Substitutions in a minibinder against cob(I)yrinic acid a,c-diamide adenosyltransferase

The target is a bacterial cob(I)yrinic acid a,c-diamide adenosyltransferase, an enzyme that adenosylates the cobalt of vitamin B12 precursors.

Target sequence: MQKTTGKIHIYTGDGKGKTTASLGLAIRAIGNGLKVGIIYFDKGGDYYGERKILDKLTTDGLKYLAFGEARMSDGRGFRFQNNQKDLEQAQLAIRQALEWMKEAFDLLILDEINTTVATDLLELDDILNLLEQKPANLELVLTGRYCPDKVMERADLITEMKPLKHYMTTGLGARKGIEF

Starting binder, 67 residues: MTKEELIKELKKLAKKHPRARKKVRSDATEADIEDLKSLYIDFAYFALKNGYDSDSAYEIMKEFVEQ

Co-folded model of the target and the binder:
Amino acid sequence: MQKTTGKIHIYTGDGKGKTTASLGLAIRAIGNGLKVGIIYFDKGGDYYGERKILDKLTTDGLKYLAFGEARMSDGRGFRFQNNQKDLEQAQLAIRQALEWMKEAFDLLILDEINTTVATDLLELDDILNLLEQKPANLELVLTGRYCPDKVMERADLITEMKPLKHYMTTGLGARKGIEF
Amino acid sequence: MTKEELIKELKKLAKKHPRARKKVRSDATEADIEDLKSLYIDFAYFALKNGYDSDSAYEIMKEFVEQ
């Protein structure tokens, strides 16, 4: 039986669950012997807790790379403005995605790529070119808020995470392992 | 849209991101970082859609967060 055509998934919306849904799919795929790639867009730094587990899974057919400069600098708060290194890192992430599309991955997750157009980090055409270059048998997942309409049109599955109710409005602080 | 209307919308967006105004820089958690980034993403998208450039959005956002 020939491999079926891989599908394009978009996880978008303002609600919680976009990245965690893609990670759940990655775990299922690895557990079934599939090869999974994850590229994080504009998520530099090393304080994302799930990466400790991802490091352990690299022996089971997982590869991940994170691109972007750290935006929380010591004593100076969060850097919002994109600098030249941020732009270069975003382009390196696109190039890495194109290179991995030529490898034998079964699933490729591009985390927060949708949002890059909304923040002027990438152009719409950078994303559309990735979609044009997707191999037929690759499952591709794009996550992030404010996914452009032209990218949405290319998807086979779109899940919008709506924030119907949230406990953060009750004054609850961030809890290790749940919010971060 | 006027600058004052844009600032009003930023205040409304900030209610969705309650940790974004925290000033805990040396021990910022992953959640603090995500809240700040999320508020910026929401505001940048809104400002750009309403004819403001990214530099103007950045300056308004920076002033708001640093107060």

The site is mostly loops. On the target, one carries M72, F78 and F80, another R145 and Y146, and a third runs from G171 to F180. Y47, Y48 and a short helical stretch around T119 complete the surface.

All structures and effects here are computed, and none has been confirmed by experiment. Each mutant is built on the current lead and compared with it. At first this is the starting binder, which has no reliably modelled position on the target.

1. A28F+E30Y+K37D puts aromatics in a binder loop and in helix 3, and reverses a charge further along that helix. The old residues have no assignable contacts. Predicted binding is essentially unchanged, and the binder's placement remains uncertain.

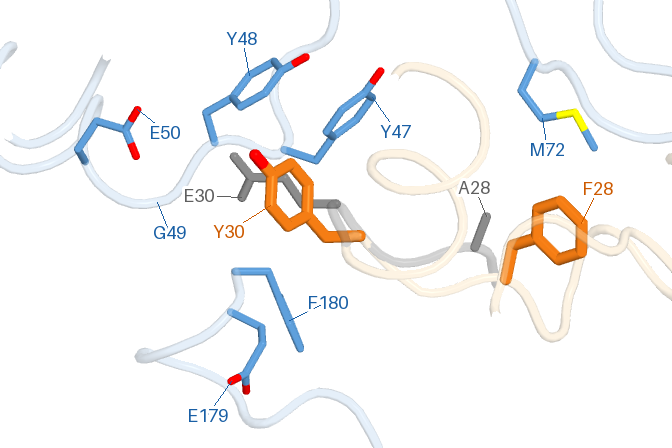
A28F+E30Y near target Y47, M72 and F180, with old side chains in gray, new ones in orange and target residues in blue. Only one of the repeated predictions is pictured each time, with dashes for its possible hydrogen bonds; the discussion ignores those that don't recur across predictions.

2. E30R+M61A reverses a charge in helix 3 and shortens a side chain in helix 4, neither with a known partner. The mutant performs about as well as the starting binder in silico. It too finds no definite docking position.

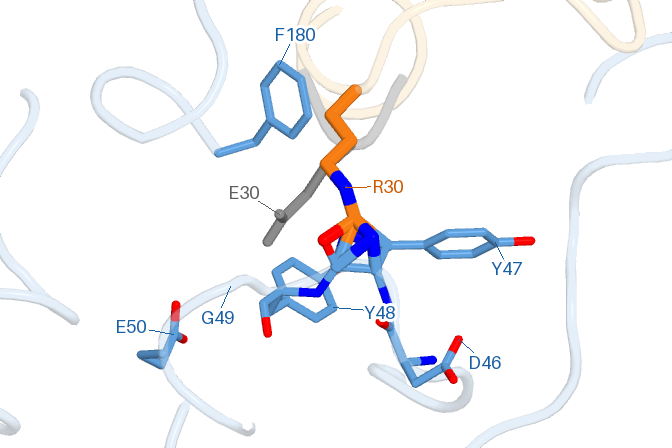
E30R with target D46, Y47, Y48 and F180.

3. Y45R+M61K exchanges an aromatic in helix 3 and a methionine in helix 4, both without defined contacts, for positive charges. Predicted binding is weaker. Losing nonpolar surface may be the cost, but there is no dependable complex to check that against.

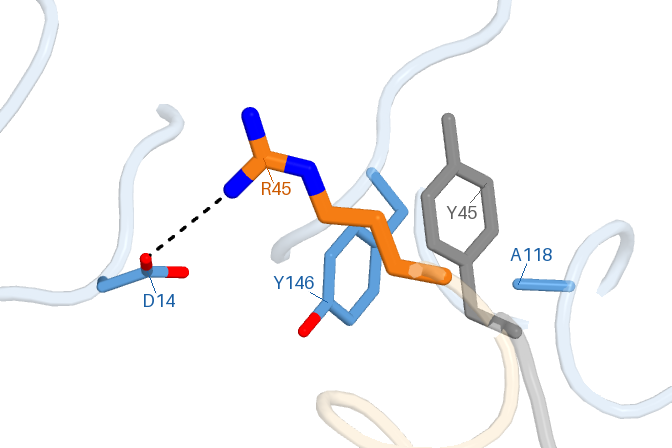
Y45R with target D14, A118 and Y146.

4. K16R+Y45I keeps the charge in helix 1 and makes position 45 aliphatic, again with no established contacts to start from. The pair is predicted to diminish binding, and the placement stays unresolved. Both mutants lacking binder Y45 fall behind, which hints that the tyrosine is useful, though each carries a second substitution.

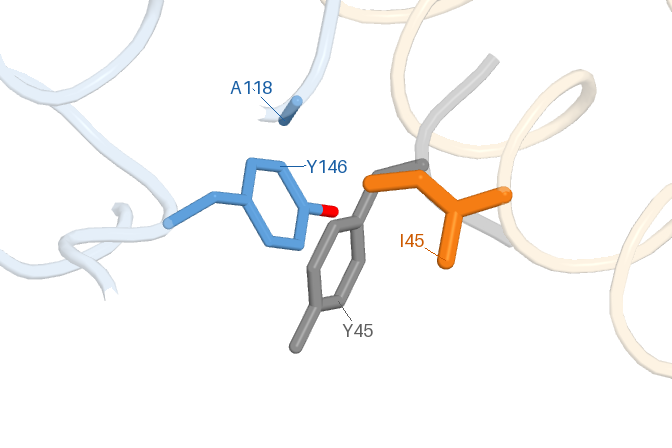
Y45I beside target A118 and Y146.

5. I41V+Y58K trims an isoleucine in helix 3 and replaces a tyrosine in helix 4, neither yet placed on the target. Predicted binding hardly moves, so the current lead stays. Contacts do emerge, however. V41 rests against target T115, T119, R145 and Y146, while K58 lies on target F80 and Q81 and hydrogen-bonds to the target's T119 backbone.

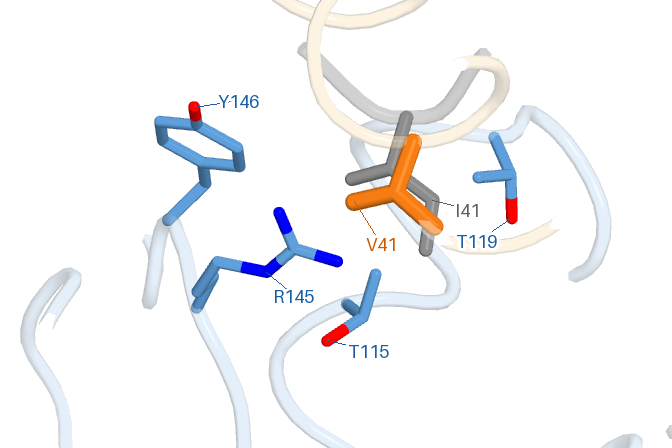
I41V among target T115, T119, R145 and Y146.

6. S26G+Y58N removes a loop side chain and puts a small amide in helix 4, at positions with no defined partners in the starting binder. This mutant is expected to be a stronger binder and becomes the current lead. N58 hydrogen-bonds to the backbone of target F80 and sits against F80 and Q81, whereas G26 only grazes target G75. Both mutants lacking Y58 dock, so that ring may have been in the way, although glycine could also help the loop settle.

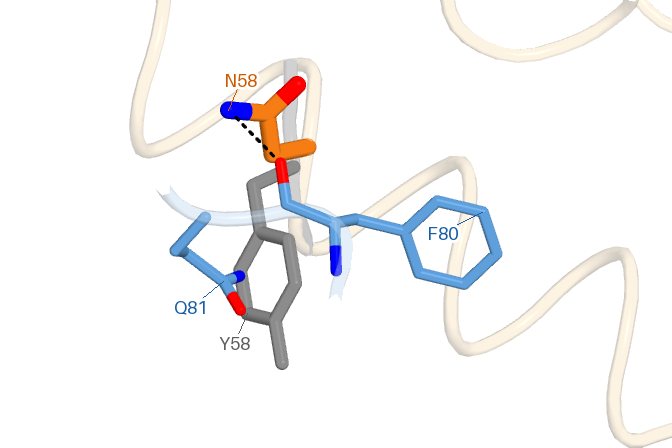
Y58N next to target F80 and Q81.

7. In R25T+S38N+Y40W+N58E, the old R25 brushes target G75 to G77 and S38 brushes target R145. Y40 lies on target F78, F80 and T119, and both it and N58 bond to the target's F80 backbone. Predicted binding is comparable, and nothing is kept. T25 has no lasting contact, N38 bonds to target R145, W40 retains the backbone bond, and E58 bonds to target Q81 instead. Binder I41 and A44 lose some packing, so gains and losses may cancel.

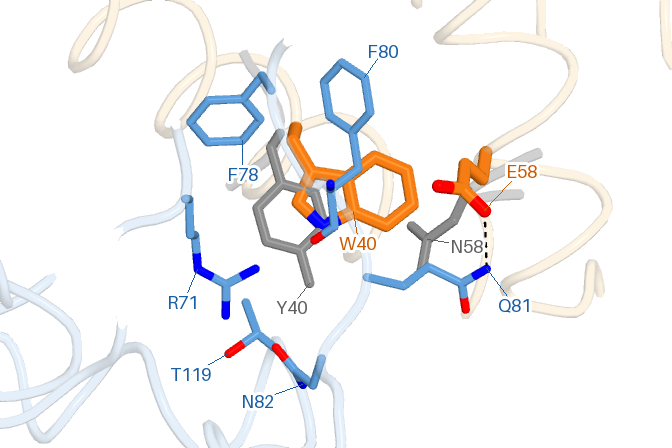
Y40W+N58E with target R71, F78, F80, Q81 and T119.

8. G26E+A28L enlarges two binder loop residues, G26 at the edge of target G75 and A28 against target M72. The mutant underperforms in silico. E26 finds no stable partner, L28 meets target G77, and binder V24 comes off target M72. The loop may need glycine's flexibility, but the two substitutions cannot be separated here.

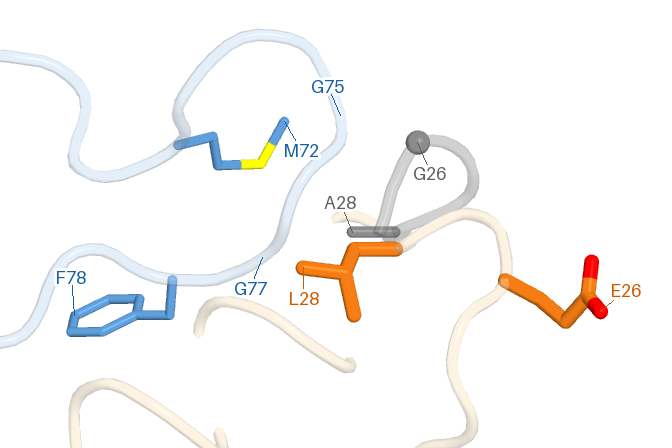
G26E+A28L beside target M72, G75, G77 and F78.

9. D42Y+N58T changes binder D42, which forms a salt bridge with target R145 and a hydrogen bond with target Y146, and N58, the partner of the target's F80 backbone. Predicted binding is far weaker, and the binder no longer docks reliably. A bulky, neutral tyrosine cannot replace the ion pair, which is a plausible cause, though the shorter, branched T58 may share the blame.

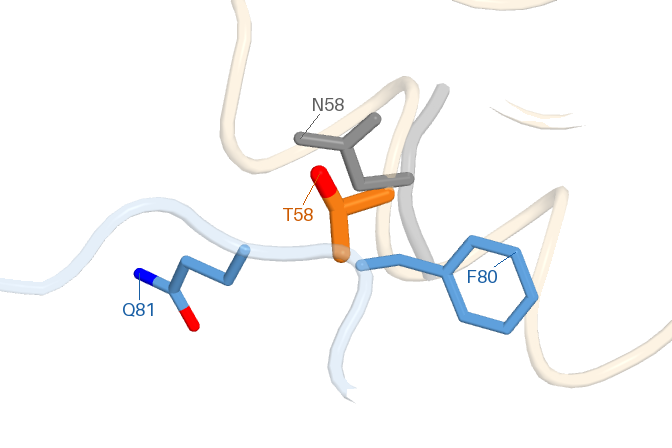
N58T next to target F80 and Q81.

10. L48K+D55K introduces lysines in helices 3 and 4. L48 only skims target V117 and A118, and D55 has no persistent contact. The pair is predicted to boost binding and is carried forward. K48 forms a salt bridge with target D120 and a hydrogen bond to the target's V117 backbone, while K55 stays free. Lysine seems well suited to the acid and exposed backbone at this spot, although D55K may contribute through overall charge.

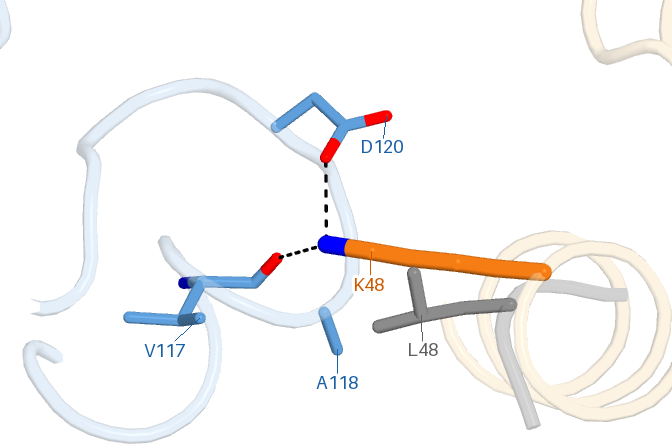
L48K with target V117, A118 and D120.

11. E34R+Y40M alters helix 3. E34 hydrogen-bonds to target Y47 and Y48 and leans on target F180, while Y40 covers target F78, F80 and T119 and bonds to N82 and the F80 backbone. There is no clear change in predicted binding, and the current lead stands. R34 leaves the tyrosines for target A174, E179 and F180, and M40 fits against target R71, F78 and F80. New packing, and a salt bridge from binder K37 to target D46, may offset the lost hydrogen bonds.

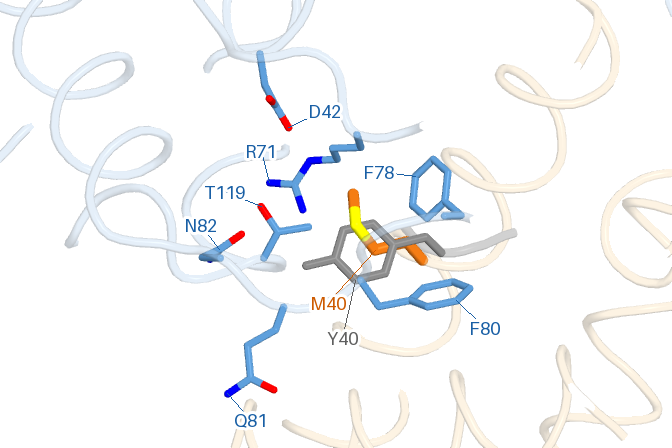
Y40M among target R71, F78, F80, N82 and T119.

12. A31E+Y40M pairs the same replacement of Y40 with a change to A31, which rests on target F180. The mutant is predicted to bind about equally well and is set aside. E31 keeps that contact, reaches target R175 and bonds to the target's K176 backbone. M40 packs as in the previous mutant, while binder S38 and N58 lose hydrogen bonds. The tyrosine's hydroxyl appears dispensable.

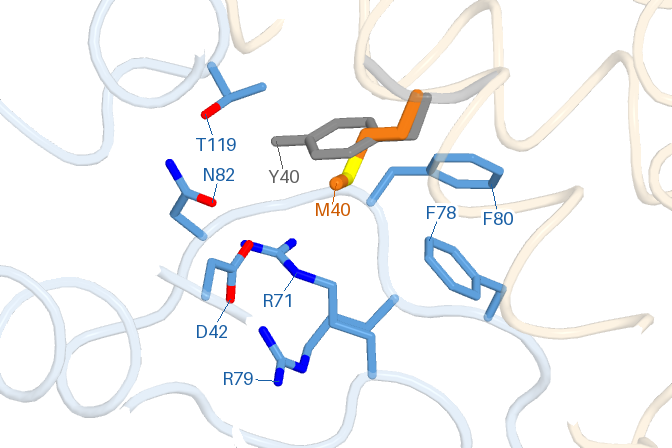
Y40M with target D42, R71, F78 and F80.

13. A28L+A31E+A44N enlarges three alanines, which respectively touch target M72, touch F180 and skim A118 and T119. The combination outperforms in silico and becomes the current lead. L28 spreads across target M72, G77 and F78, E31 stays on target F180, and N44 packs against target T119. Binder Y40 shifts from target F78 toward R71. Fuller packing probably helps, though no single substitution can take the credit. Leucine evidently can be accommodated at 28, which casts more suspicion on G26E in mutant 8.

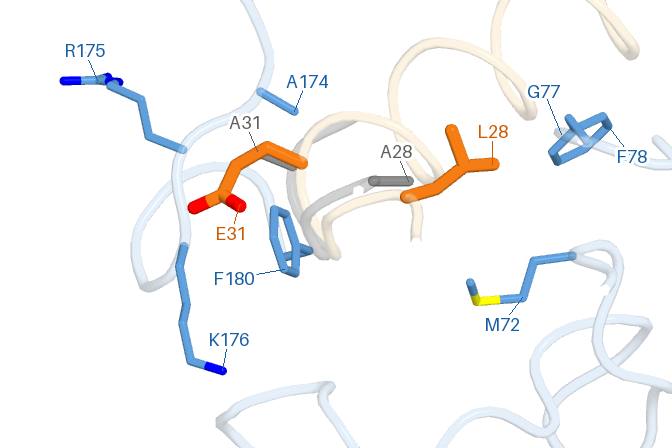
A28L+A31E with target M72, G77, F78 and F180.

14. E30R+E31D changes neighboring glutamates at the start of helix 3. Both lie on target F180, and E30 also touches target Y47 and forms a salt bridge with target K176. The mutant is predicted to bind much worse. R30 retains only the target's F180, D31 moves to target G173 and A174, and binder P18 loses its hold on target G171 to G173. Charge reversal near the target lysine is a likely factor. E30R showed no such cost in mutant 2, but that binder had no defined interface to lose.

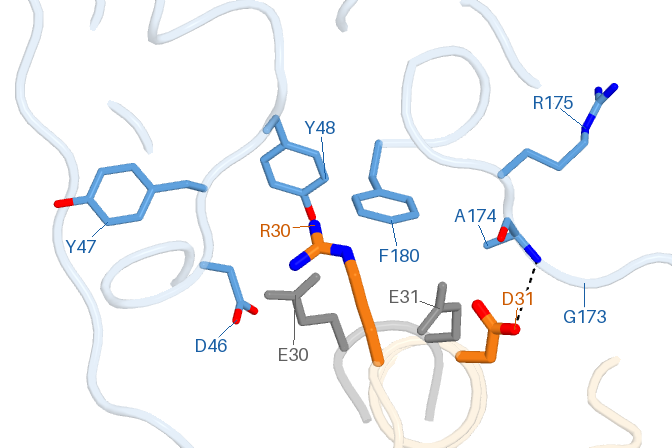
E30R+E31D with target Y47, G173, A174 and F180.

15. K62R+V65L makes conservative changes in helix 4, where K62 grazes target F80 and V65 packs against it. Predicted binding stays level, so neither is adopted. Both new side chains contact that ring, and binder V24 gains a backbone hydrogen bond with target F78. Extra bulk may add little around an already well-covered phenylalanine.

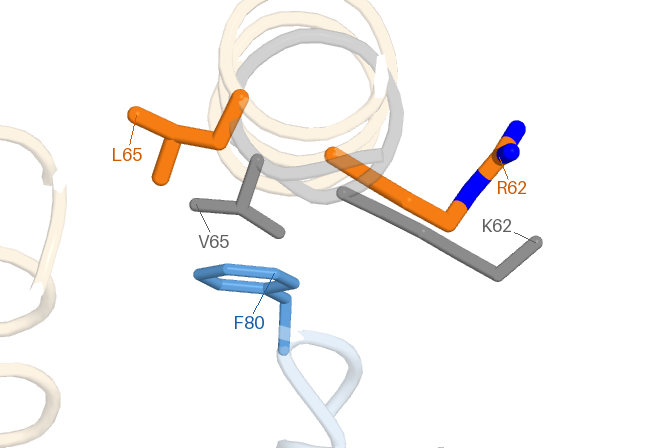
K62R+V65L around target F80.

16. R25K+Y40M+S54V+M61L spans the loop and helices 3 and 4. R25 has no regular partner, S54 hydrogen-bonds to target D120, and M61 touches target F80. Y40 bonds to target R71 and N82 and lies on R71, F80 and T119. Predicted binding is stronger, and all four enter the current lead. K25 remains free, M40 packs against target R71 and F80, V54 against target T119 and D120, and L61 against target F80. A better nonpolar fit may outweigh the lost hydrogen bonds. Since Y40M brought no net gain in mutants 11 and 12, any benefit from it probably depends on its neighbors.

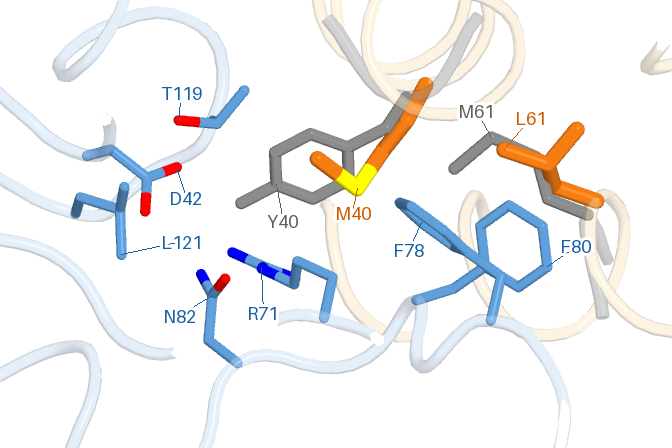
Y40M+M61L with target R71, F78, F80 and T119.

17. K23N+V24T+K62D changes two loop residues that have no consistent target contact, along with K62, which now rests on target F80. The mutant is expected to be neither a stronger nor a weaker binder and is not kept. N23 stays free, T24 makes a backbone hydrogen bond with target G77, and D62 only brushes target F78, F80 and Q81. These peripheral positions seem tolerant.

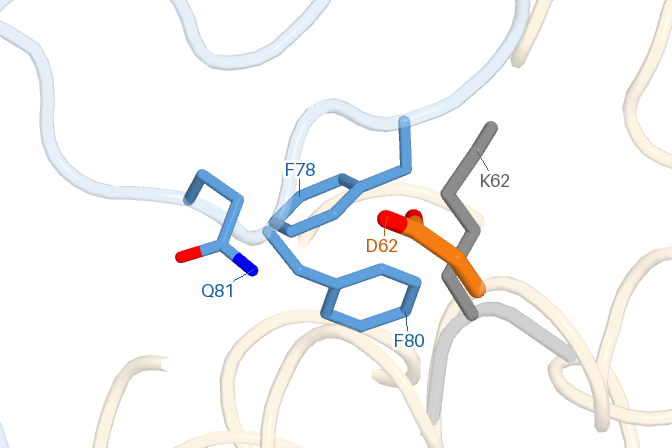
K62D near target F78, F80 and Q81.

The best design is mutant 16, which accumulates S26G+Y58N, L48K+D55K, A28L+A31E+A44N and R25K+Y40M+S54V+M61L. It is predicted to bind far better than the starting binder, with a confidently modelled interface.

Final binder: MTKEELIKELKKLAKKHPRARKKVKGDLTEEDIEDLKSLMIDFNYFAKKNGYDVKSANEILKEFVEQ

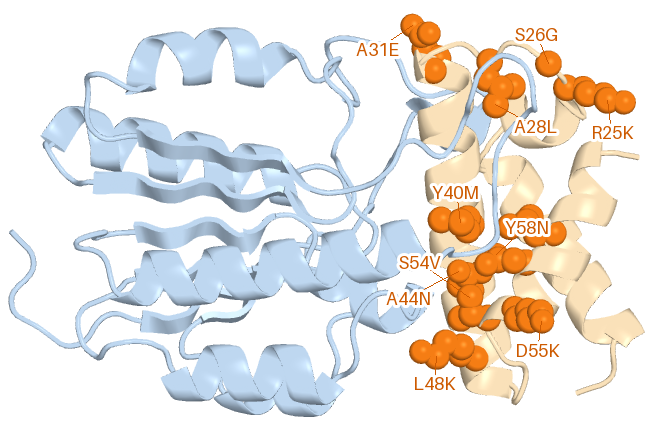
The whole final complex, with the target in pale blue, the binder in pale orange and side chains that differ from the start as orange spheres.

The predictions favor a binder whose helix 3 runs across the site with well-matched charges: E30 against target K176, D42 against target R145 and Y146, and K48 against target D120. Between these, binder I41 and Y45 pack against target Y146, N44 meets target T119, and E34 bonds to target Y47 and Y48. Binder P18, R19 and D35 hold the target's G171 to A174 stretch.

The target's F78 and F80 are best met, in these models, by aliphatic side chains: binder L28 and L36 on the first, and M40, L61 and V65 on the second. A compact polar residue such as N58 suits the exposed backbone there, binder V54 suits target T119, and glycine is favored at binder position 26.

The predictions argue against giving up the acids at binder positions 30 and 42, replacing Y45, or putting glutamate at 26, with the caveat that each was tested alongside another substitution. Binder positions 23 to 25 and 62 look permissive, and extra contacts alone do not guarantee stronger predicted binding.